User: The target is a PilZ domain-containing protein from Sphingomonadaceae: MATASYGLTEQVAAAERRRAERREVALDTLMADREGRTFAVRILNLSGAGFMAQSEWPLCERAPVRVDIPTIGWLRAEIVWVLGDRVGGNFREPIDAEAFATFVKVFGEHPRG

The starting antibody Fv, heavy chain (HC) and light chain (LC), is: VH: QVQLVQSGAEVKKPGASVKVSCKASGYNIIRDSFHWVRQAPGQRPEWMGWIYAYRGTTKYSQKFQDRVNLTRDTSASTVFMELINLRFEDTAIYYCIRYFSYDPWGQGTLVTVSS VL: EIVLTQSPLSLPVTLGQPASISCRSSQDLTASNGVTYLNWFQQRPGQSPRRLIYKASNRASGVPDRFSGSGSGTDFTLRISRVEAEDIGVYYCMQNLQEPLTFGQGTRLEIK

The predicted pose of the binder on its target:
């Protein structure tokens, strides 16, 4: 199937891939804001396309950030929504599927009491 | 539940250093970050800094940045606070704290600086 | 750095009666996201502090509902609706809007 000819089907498939790849991780990591200020966040779930996190520091919608994902490195992202101390963000470039699988193998599904 | 168990009380002379350990039980600390706070007798608690265990990245309060060193040993699930060039006013209970939700706190480690 | 000032510093109370503790901040603790970064901690004699209230008014898990927090901007109150013997200890407000994290002086709650 050529890329141009699958618009609607690809939209549905892409949405399903994002949902299907979302993994609960409960992992502290680092985030940097536009000014380079670095702080800890707790990633609550993660997919190749985005994340939900808990932040003890204020964040705003549409804020550009960088997020350090263990085994992958610093990734550029944008905050999409803020609700209390919870934030959702999208990566500017999707994480490579092999890299995401490696991350999940090391950090995925670890219970925290 | 996560439990933070700190090393025992210490008595030190001025000018010495102390290294307090904080061992996490129930999971591997690479998923967490930890604050350190101290409380001197009759004083309000003071924040000293935090450490992100996976990378060992730290941030220090300006008051302590020249004398405190936060480290970790991920294989032992332990974080450490070292304070050098101790003074009498460093006598306090030192606590490690899980970064998010500020819960749990370690049981505290009394460091007494006396001649 | 943000200064927190508690009053009273010592609060004798009668069991079964209400108690209120005030915390005043040197600056507004509400961020642009609408969240207020004010916490209340309880430290019972001989124990580590435990968090009672976060975000000015939310009870932490396992905290009895006789504890409540209120206030906004720079003025905050911790209220105990009916004091019990186990509530003896020192109460601290703490802000986590910005580093350094700072605490109030503490309010010692004592039974008359």
């Amino acid at each position: 199937m050529a890329t141009a000819s699958y618009g609607l089907t690809e939209q549905v498939a892409a949405a399903e891939r994002r949902r299907a790849e979302r993994r609960e991780v409960a992992l502290d990591t680092l985030m940097a804001d536009r000014e380079g200020r670095t702080f800890a966040v707790r990633i609550l779930n993660l997919s190749g396309a985005g994340f939900m996190a808990q932040s003890e520091w204020p964040l705003c919608e549409r804020a550009p950030v960088r997020v350090d994902i263990p085994t992958i490195g610093w990734l550029r992202a944008e905050i999409v929504w803020v609700l209390g101390d919870r934030v959702g963000g999208n990566f500017r470039e999707p994480i490579d599927a092999e890299a995401f699988a490696t991350f999940v193998k090391v950090f995925g599904e670890h219970p925290r009491g | 539940q996560v439990q933070l168990v700190q090393s025992g009380a210490e008595v030190k002379k001025p000018g010495a250093s102390v290294k307090v350990s904080c061992k996490a039980s129930g999971y591997n600390i690479i998923r967490d970050s930890f604050h350190w706070v101290r409380q001197a007798p009759g004083q309000r608690p003071e924040w000293m800094g935090w450490i992100y265990a996976y990378r060992g990245t730290t941030k220090y309060s300006q008051k302590f940045q020249d004398r405190v060193n936060l480290t970790r040993d991920t294989s032992a699930s332990t974080v450490f606070m070292e304070l050098i060039n101790l003074r009498f006013e460093d006598t306090a209970i030192y606590y490690c704290i899980r970064y998010f939700s500020y819960d749990p706190w370690g049981q505290g480690t009394l460091v007494t600086v006396s001649s | 750095e943000i200064v927190l000032t508690q009053s009273p510093l010592s609060l004798p109370v009668t069991l079964g009666q209400p108690a209120s503790i005030s915390c005043r901040s040197s600056q507004d603790l509400t961020a642009s996201n609408g969240v207020t970064y004010l916490n209340w901690f309880q430290q019972r004699p001989g124990q580590s502090p435990r968090r009672l209230i976060y975000k000015a008014s939310n009870r932490a898990s396992g905290v009895p509902d006789r504890f409540s927090g209120s206030g906004s901007g720079t003025d905050f109150t911790l209220r105990i609706s009916r004091v019990e013997a186990e509530d003896i200890g020192v109460y601290y407000c703490m802000q986590n809007l910005q580093e350094p994290l700072t605490f109030g002086q503490g309010t010692r709650l004592e039974i008359k």

Where do they meet?

Model: The HC covers target strands around D28, L30, A40 and R42 and reaches helix residue F107. The LC meets target loops around E56 to P58 and D85. Numbering is sequential along each chain, and residues without a chain label are the target's. All structures and binding effects here are computed from modelled interfaces, not measured.

User: What does HC I30M do?

Model: Predicted binding is essentially unchanged. Methionine rests against target F107 as isoleucine does, so either hydrophobic side chain seems adequate. The start remains the incumbent, the best design so far.

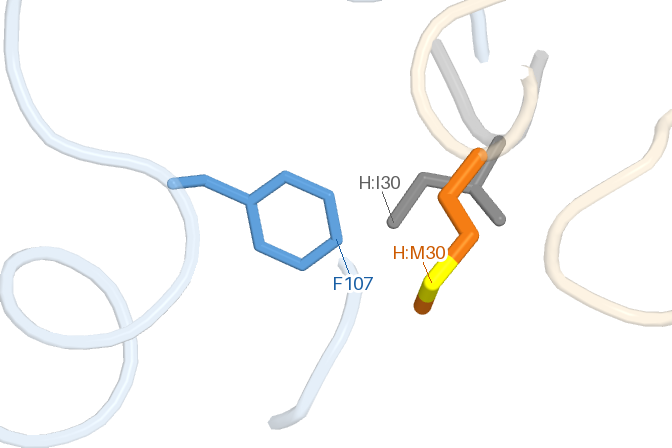
HC I30M beside target F107, with the old side chain gray, the new one orange and target residues blue. The close-ups each come from a single predicted structure, whose polar contacts are dashed; the discussion ignores those that don't recur across predictions.

User: And LC S32N with LC N33Y?

Model: The pair ranks about the same and is not kept. LC N32 sits closer against target C60. LC Y33 replaces glancing loop contacts with packing on V82 and a hydrogen bond to the E61 backbone, without net benefit.

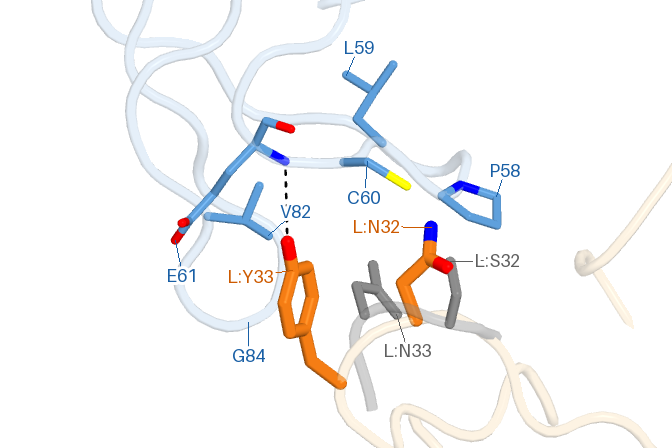
LC S32N and N33Y near target C60, E61 and V82.

User: What about LC K55R?

Model: Predicted binding is improved, making this the incumbent. Lysine forms a salt bridge with target D85; arginine lies against both G84 and D85, though without the bridge in this model. HC Y99 and HC S101 gain hydrogen bonds to the A40 backbone and Q54, so the benefit may be partly indirect.

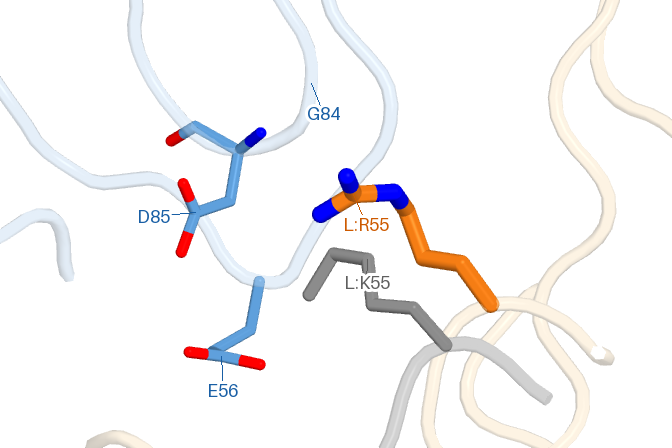
LC K55R near target G84 and D85.

User: How does LC Y37N fare?

Model: It ranks worse. The tyrosine ring lies against target W57 and P58, whereas asparagine only brushes E56. A small polar group probably cannot cover those nonpolar rings.

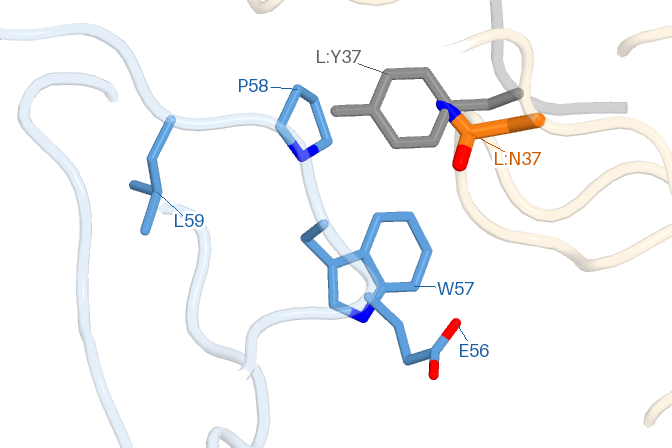
LC Y37N near target E56, W57 and P58.

User: What happens with HC D32P?

Model: Computed binding goes down. Aspartate sits uncomfortably near target D28 but pairs with R42. Proline loses that salt bridge, and neighbors HC R31 and HC S33 lose hydrogen bonds to D28, suggesting that its rigid backbone distorts the loop.

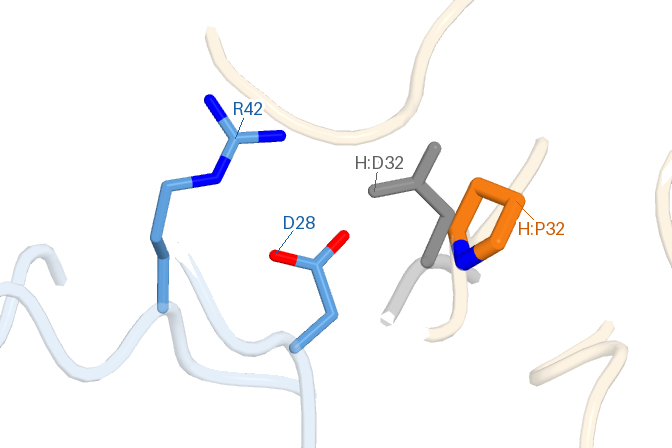
HC D32P near target D28 and R42.

User: And LC N96K?

Model: It is a far poorer predicted binder. Asparagine hydrogen-bonds to the target E56 backbone; lysine merely leans on E56, forming no salt bridge. HC hydrogen bonds to D28 and A40 also disappear, so the longer side chain may unsettle the wider interface.

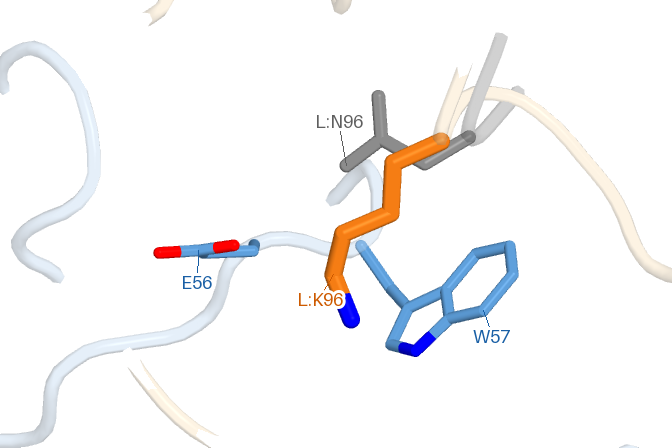
LC N96K near target E56 and W57.

User: What about HC D32E plus HC S33N?

Model: Predicted binding is reduced. Glutamate keeps the like charge near target D28 and pairs with R112 instead of R42. HC N33 loses serine's hydrogen bonding to D28. Either swap could be responsible.

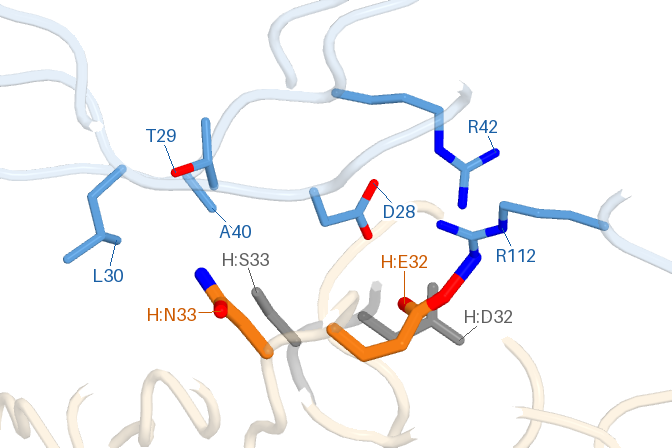
HC D32E and S33N near target D28, R42 and R112.

User: And HC D32N with HC Y54L?

Model: This pair ranks better and becomes the incumbent. Asparagine gives up the salt bridge to target R42 but removes the negative charge beside D28. Leucine keeps tyrosine's contact with P70 and F107, without its hydrogen bond to the T71 backbone. Less repulsion is a plausible reason, but the trial cannot separate the swaps.

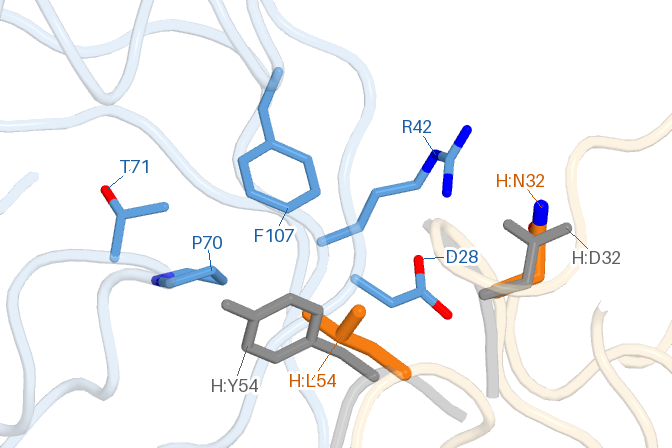
HC D32N and Y54L near target D28, R42, P70 and F107.

User: What does HC Y99A do?

Model: Computed binding goes down sharply. Tyrosine fits against target A40, E56 and W57, hydrogen-bonding to W57 and the A40 backbone. Alanine hardly reaches the target, probably leaving a hollow in the middle of the interface.

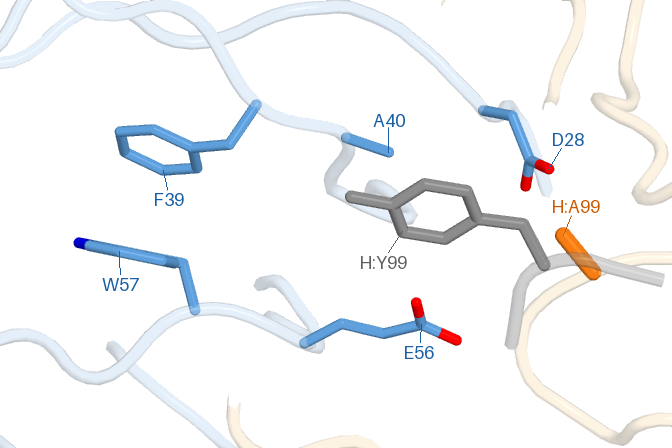
HC Y99A near target A40, E56 and W57.

User: How about LC E99Q?

Model: Predicted binding holds about level, and the incumbent stays. Both side chains rest on target W57, so the charge seems to matter little.

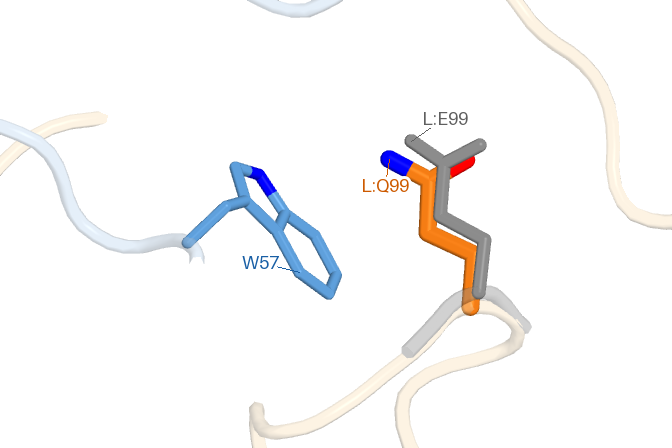
LC E99Q beside target W57.

User: And LC N33L?

Model: The swap is computed to be unfavorable. In the incumbent, asparagine hydrogen-bonds to the target L59 backbone and contacts C60 and V82. Leucine meets E61 and V82 but cannot make that bond, and a salt bridge from LC R55 to D85, present in the incumbent's model, is lost too. Since tyrosine was tolerated in an earlier pair, a group that can bond to this backbone may be what counts.

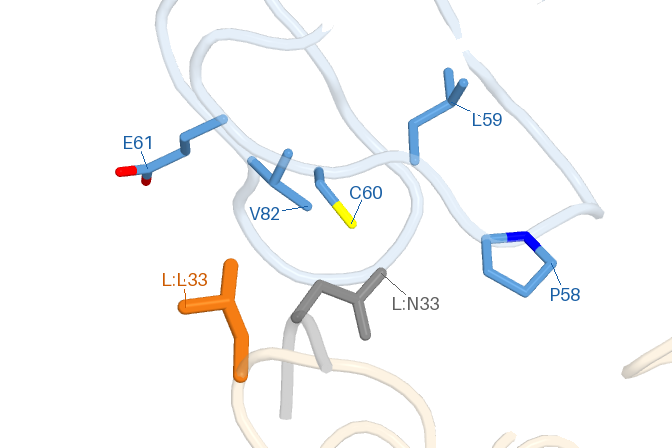
LC N33L near target L59, C60, E61 and V82.

User: What about LC Y37S with LC R55G?

Model: Together they rank worse. Tyrosine's cover of target W57 and P58 goes, as do arginine's contact with G84 and salt bridge to D85. Neither small replacement reliably reaches the target, and their shares of the loss are unknown.

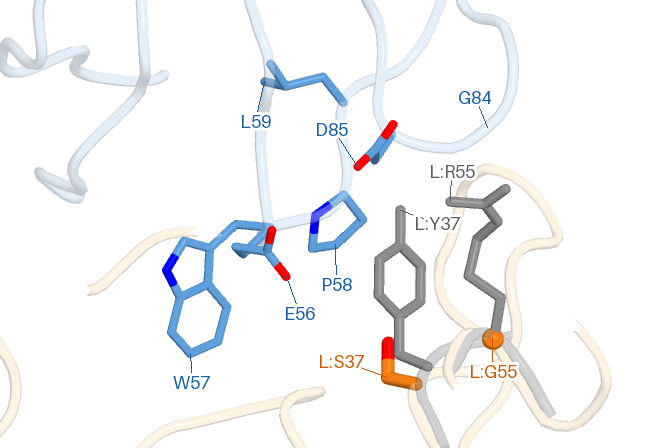
LC Y37S and R55G near target W57, P58, G84 and D85.

User: And HC Y99L with LC L97M?

Model: The result is a poorer predicted binder. HC L99 still touches target A40 but lacks tyrosine's hydrogen bonds and reach to E56 and W57. LC position 97 only skims W57 and P58 either way, so the HC swap is the likelier cause.

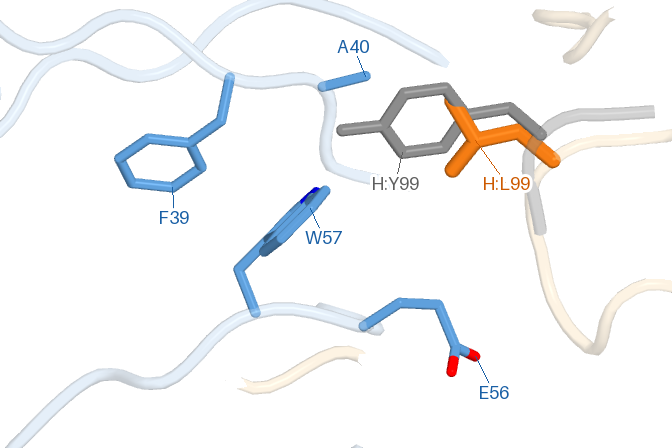
HC Y99L near target A40, E56 and W57.

User: What happens with HC Y52P?

Model: Predicted binding is greatly reduced. Tyrosine lies along target D28, T29 and L30 and hydrogen-bonds to the D28 backbone. Proline just grazes L30, and HC T57 loses its L30 contact, perhaps because the loop changes shape.

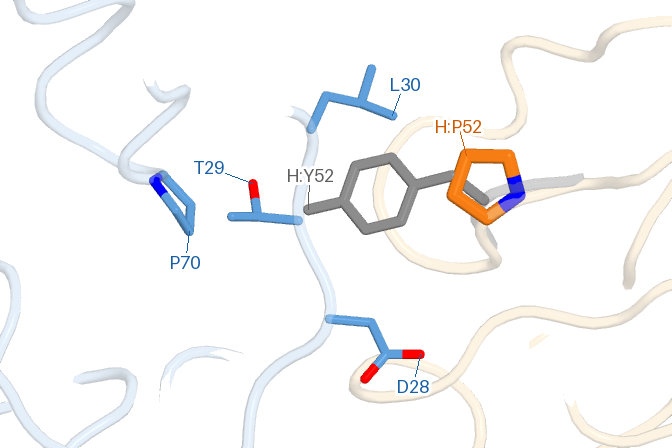
HC Y52P near target D28, T29 and L30.

User: How do LC R55F and LC N96Y fare together?

Model: Computed binding goes down. Phenylalanine touches target G84 and D85 but cannot form arginine's salt bridge. Tyrosine rests on E56 without asparagine's bond to its backbone. Each trades a polar interaction for bulk, and either could explain the drop.

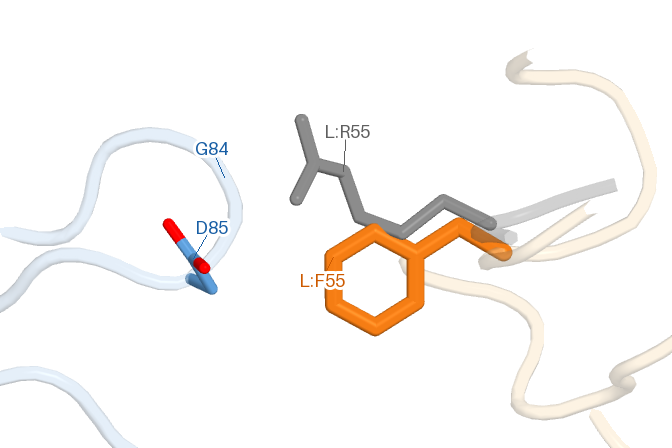
LC R55F near target G84 and D85.

User: What about HC Y52I?

Model: It is a better predicted binder and takes over as the incumbent. Isoleucine drops the hydrogen bond to target D28, keeps contact with T29 and L30, and adds A40. HC K59 also gains a bond to the T38 backbone. Taken with proline's result, this suggests that filling the largely nonpolar patch matters more than tyrosine's hydrogen bond.

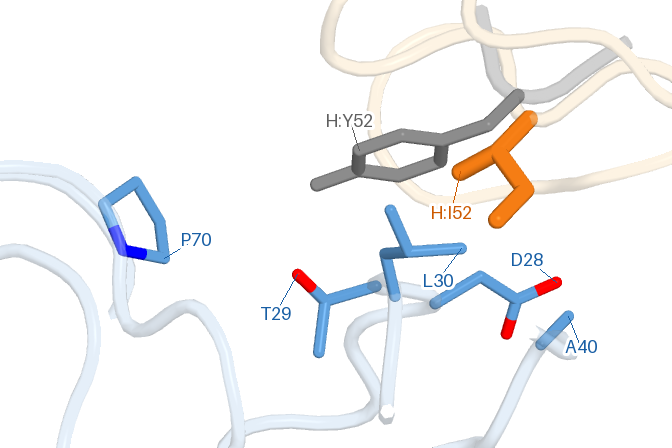
HC Y52I near target D28, T29, L30 and A40.

User: And LC Q98G?

Model: It ranks about equally and is not carried forward. Both residues have only marginal contact with target W57, so the side chain appears to contribute little.

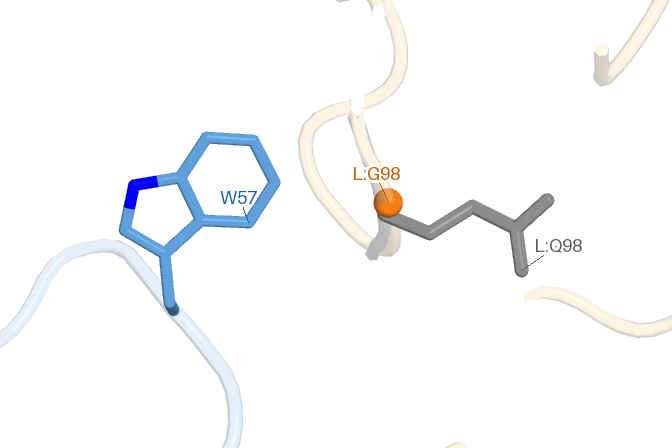
LC Q98G beside target W57.

User: What does HC N32Y do?

Model: Predicted binding is about unchanged, so the incumbent stands. Asparagine hydrogen-bonds to target R42 in the incumbent. Tyrosine does too and adds packing against it, while HC Y102 loses contact with E56. Either neutral polar residue seems to serve.

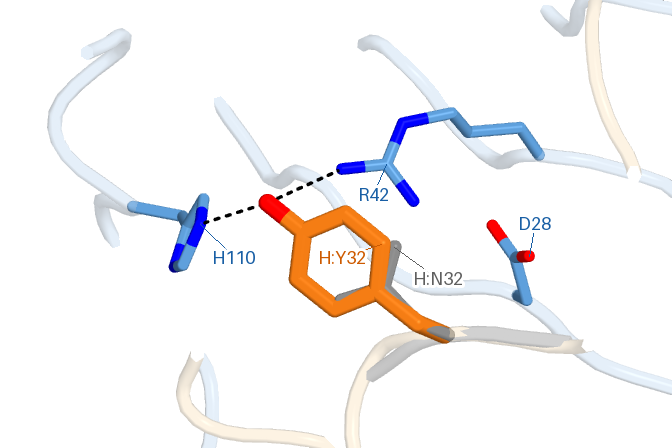
HC N32Y near target D28 and R42.

User: Which design is best overall?

Model: The one carrying LC K55R and HC D32N, Y52I and Y54L. It ranks far better than the start and has a confidently predicted interface, though real binding is unknown. Its sequence is: VH: QVQLVQSGAEVKKPGASVKVSCKASGYNIIRNSFHWVRQAPGQRPEWMGWIIALRGTTKYSQKFQDRVNLTRDTSASTVFMELINLRFEDTAIYYCIRYFSYDPWGQGTLVTVSS VL: EIVLTQSPLSLPVTLGQPASISCRSSQDLTASNGVTYLNWFQQRPGQSPRRLIYRASNRASGVPDRFSGSGSGTDFTLRISRVEAEDIGVYYCMQNLQEPLTFGQGTRLEIK

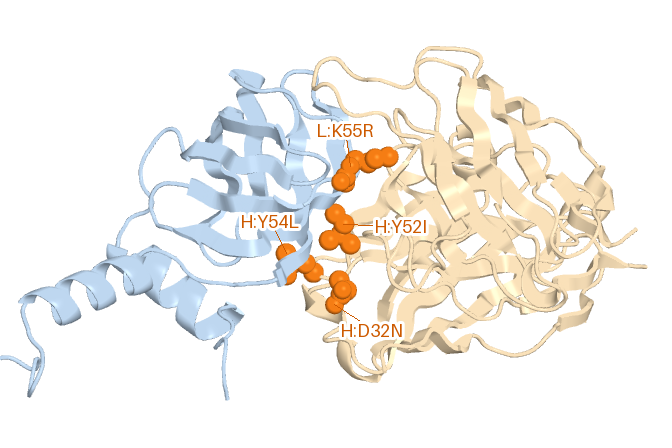
The final complex, with the target pale blue, the binder pale orange and side chains that differ from the start as orange spheres.

User: So what does this target want from a binder?

Model: Along its strands, the predictions favor hydrophobic cover with well-placed polar groups. Isoleucine at HC 52 fits T29, L30 and A40, and tyrosine at HC 99 spans A40 and E56. HC R31 and HC S33 hydrogen-bond to D28, beside a neutral partner for R42 at HC 32. Leucine at HC 54 covers P70 and F107, though its advantage is only seen together with HC D32N. HC W50 on L30, HC F100 across A40 to R42, and HC R55 paired with D68 also carry the modelled interface, but are untested by swaps.

At the target's loops, the predictions favor tyrosine at LC 37 over P58, arginine at LC 55 beside D85, and asparagine at LC 33 and LC 96 for bonding to the L59 and E56 backbones. HC 30, LC 98 and LC 99 tolerate the swaps tried. The predictions argue against proline at HC 32 or HC 52, smaller side chains at HC 99 or LC 37, leucine at LC 33, lysine at LC 96 and, less certainly, negative charge next to target D28.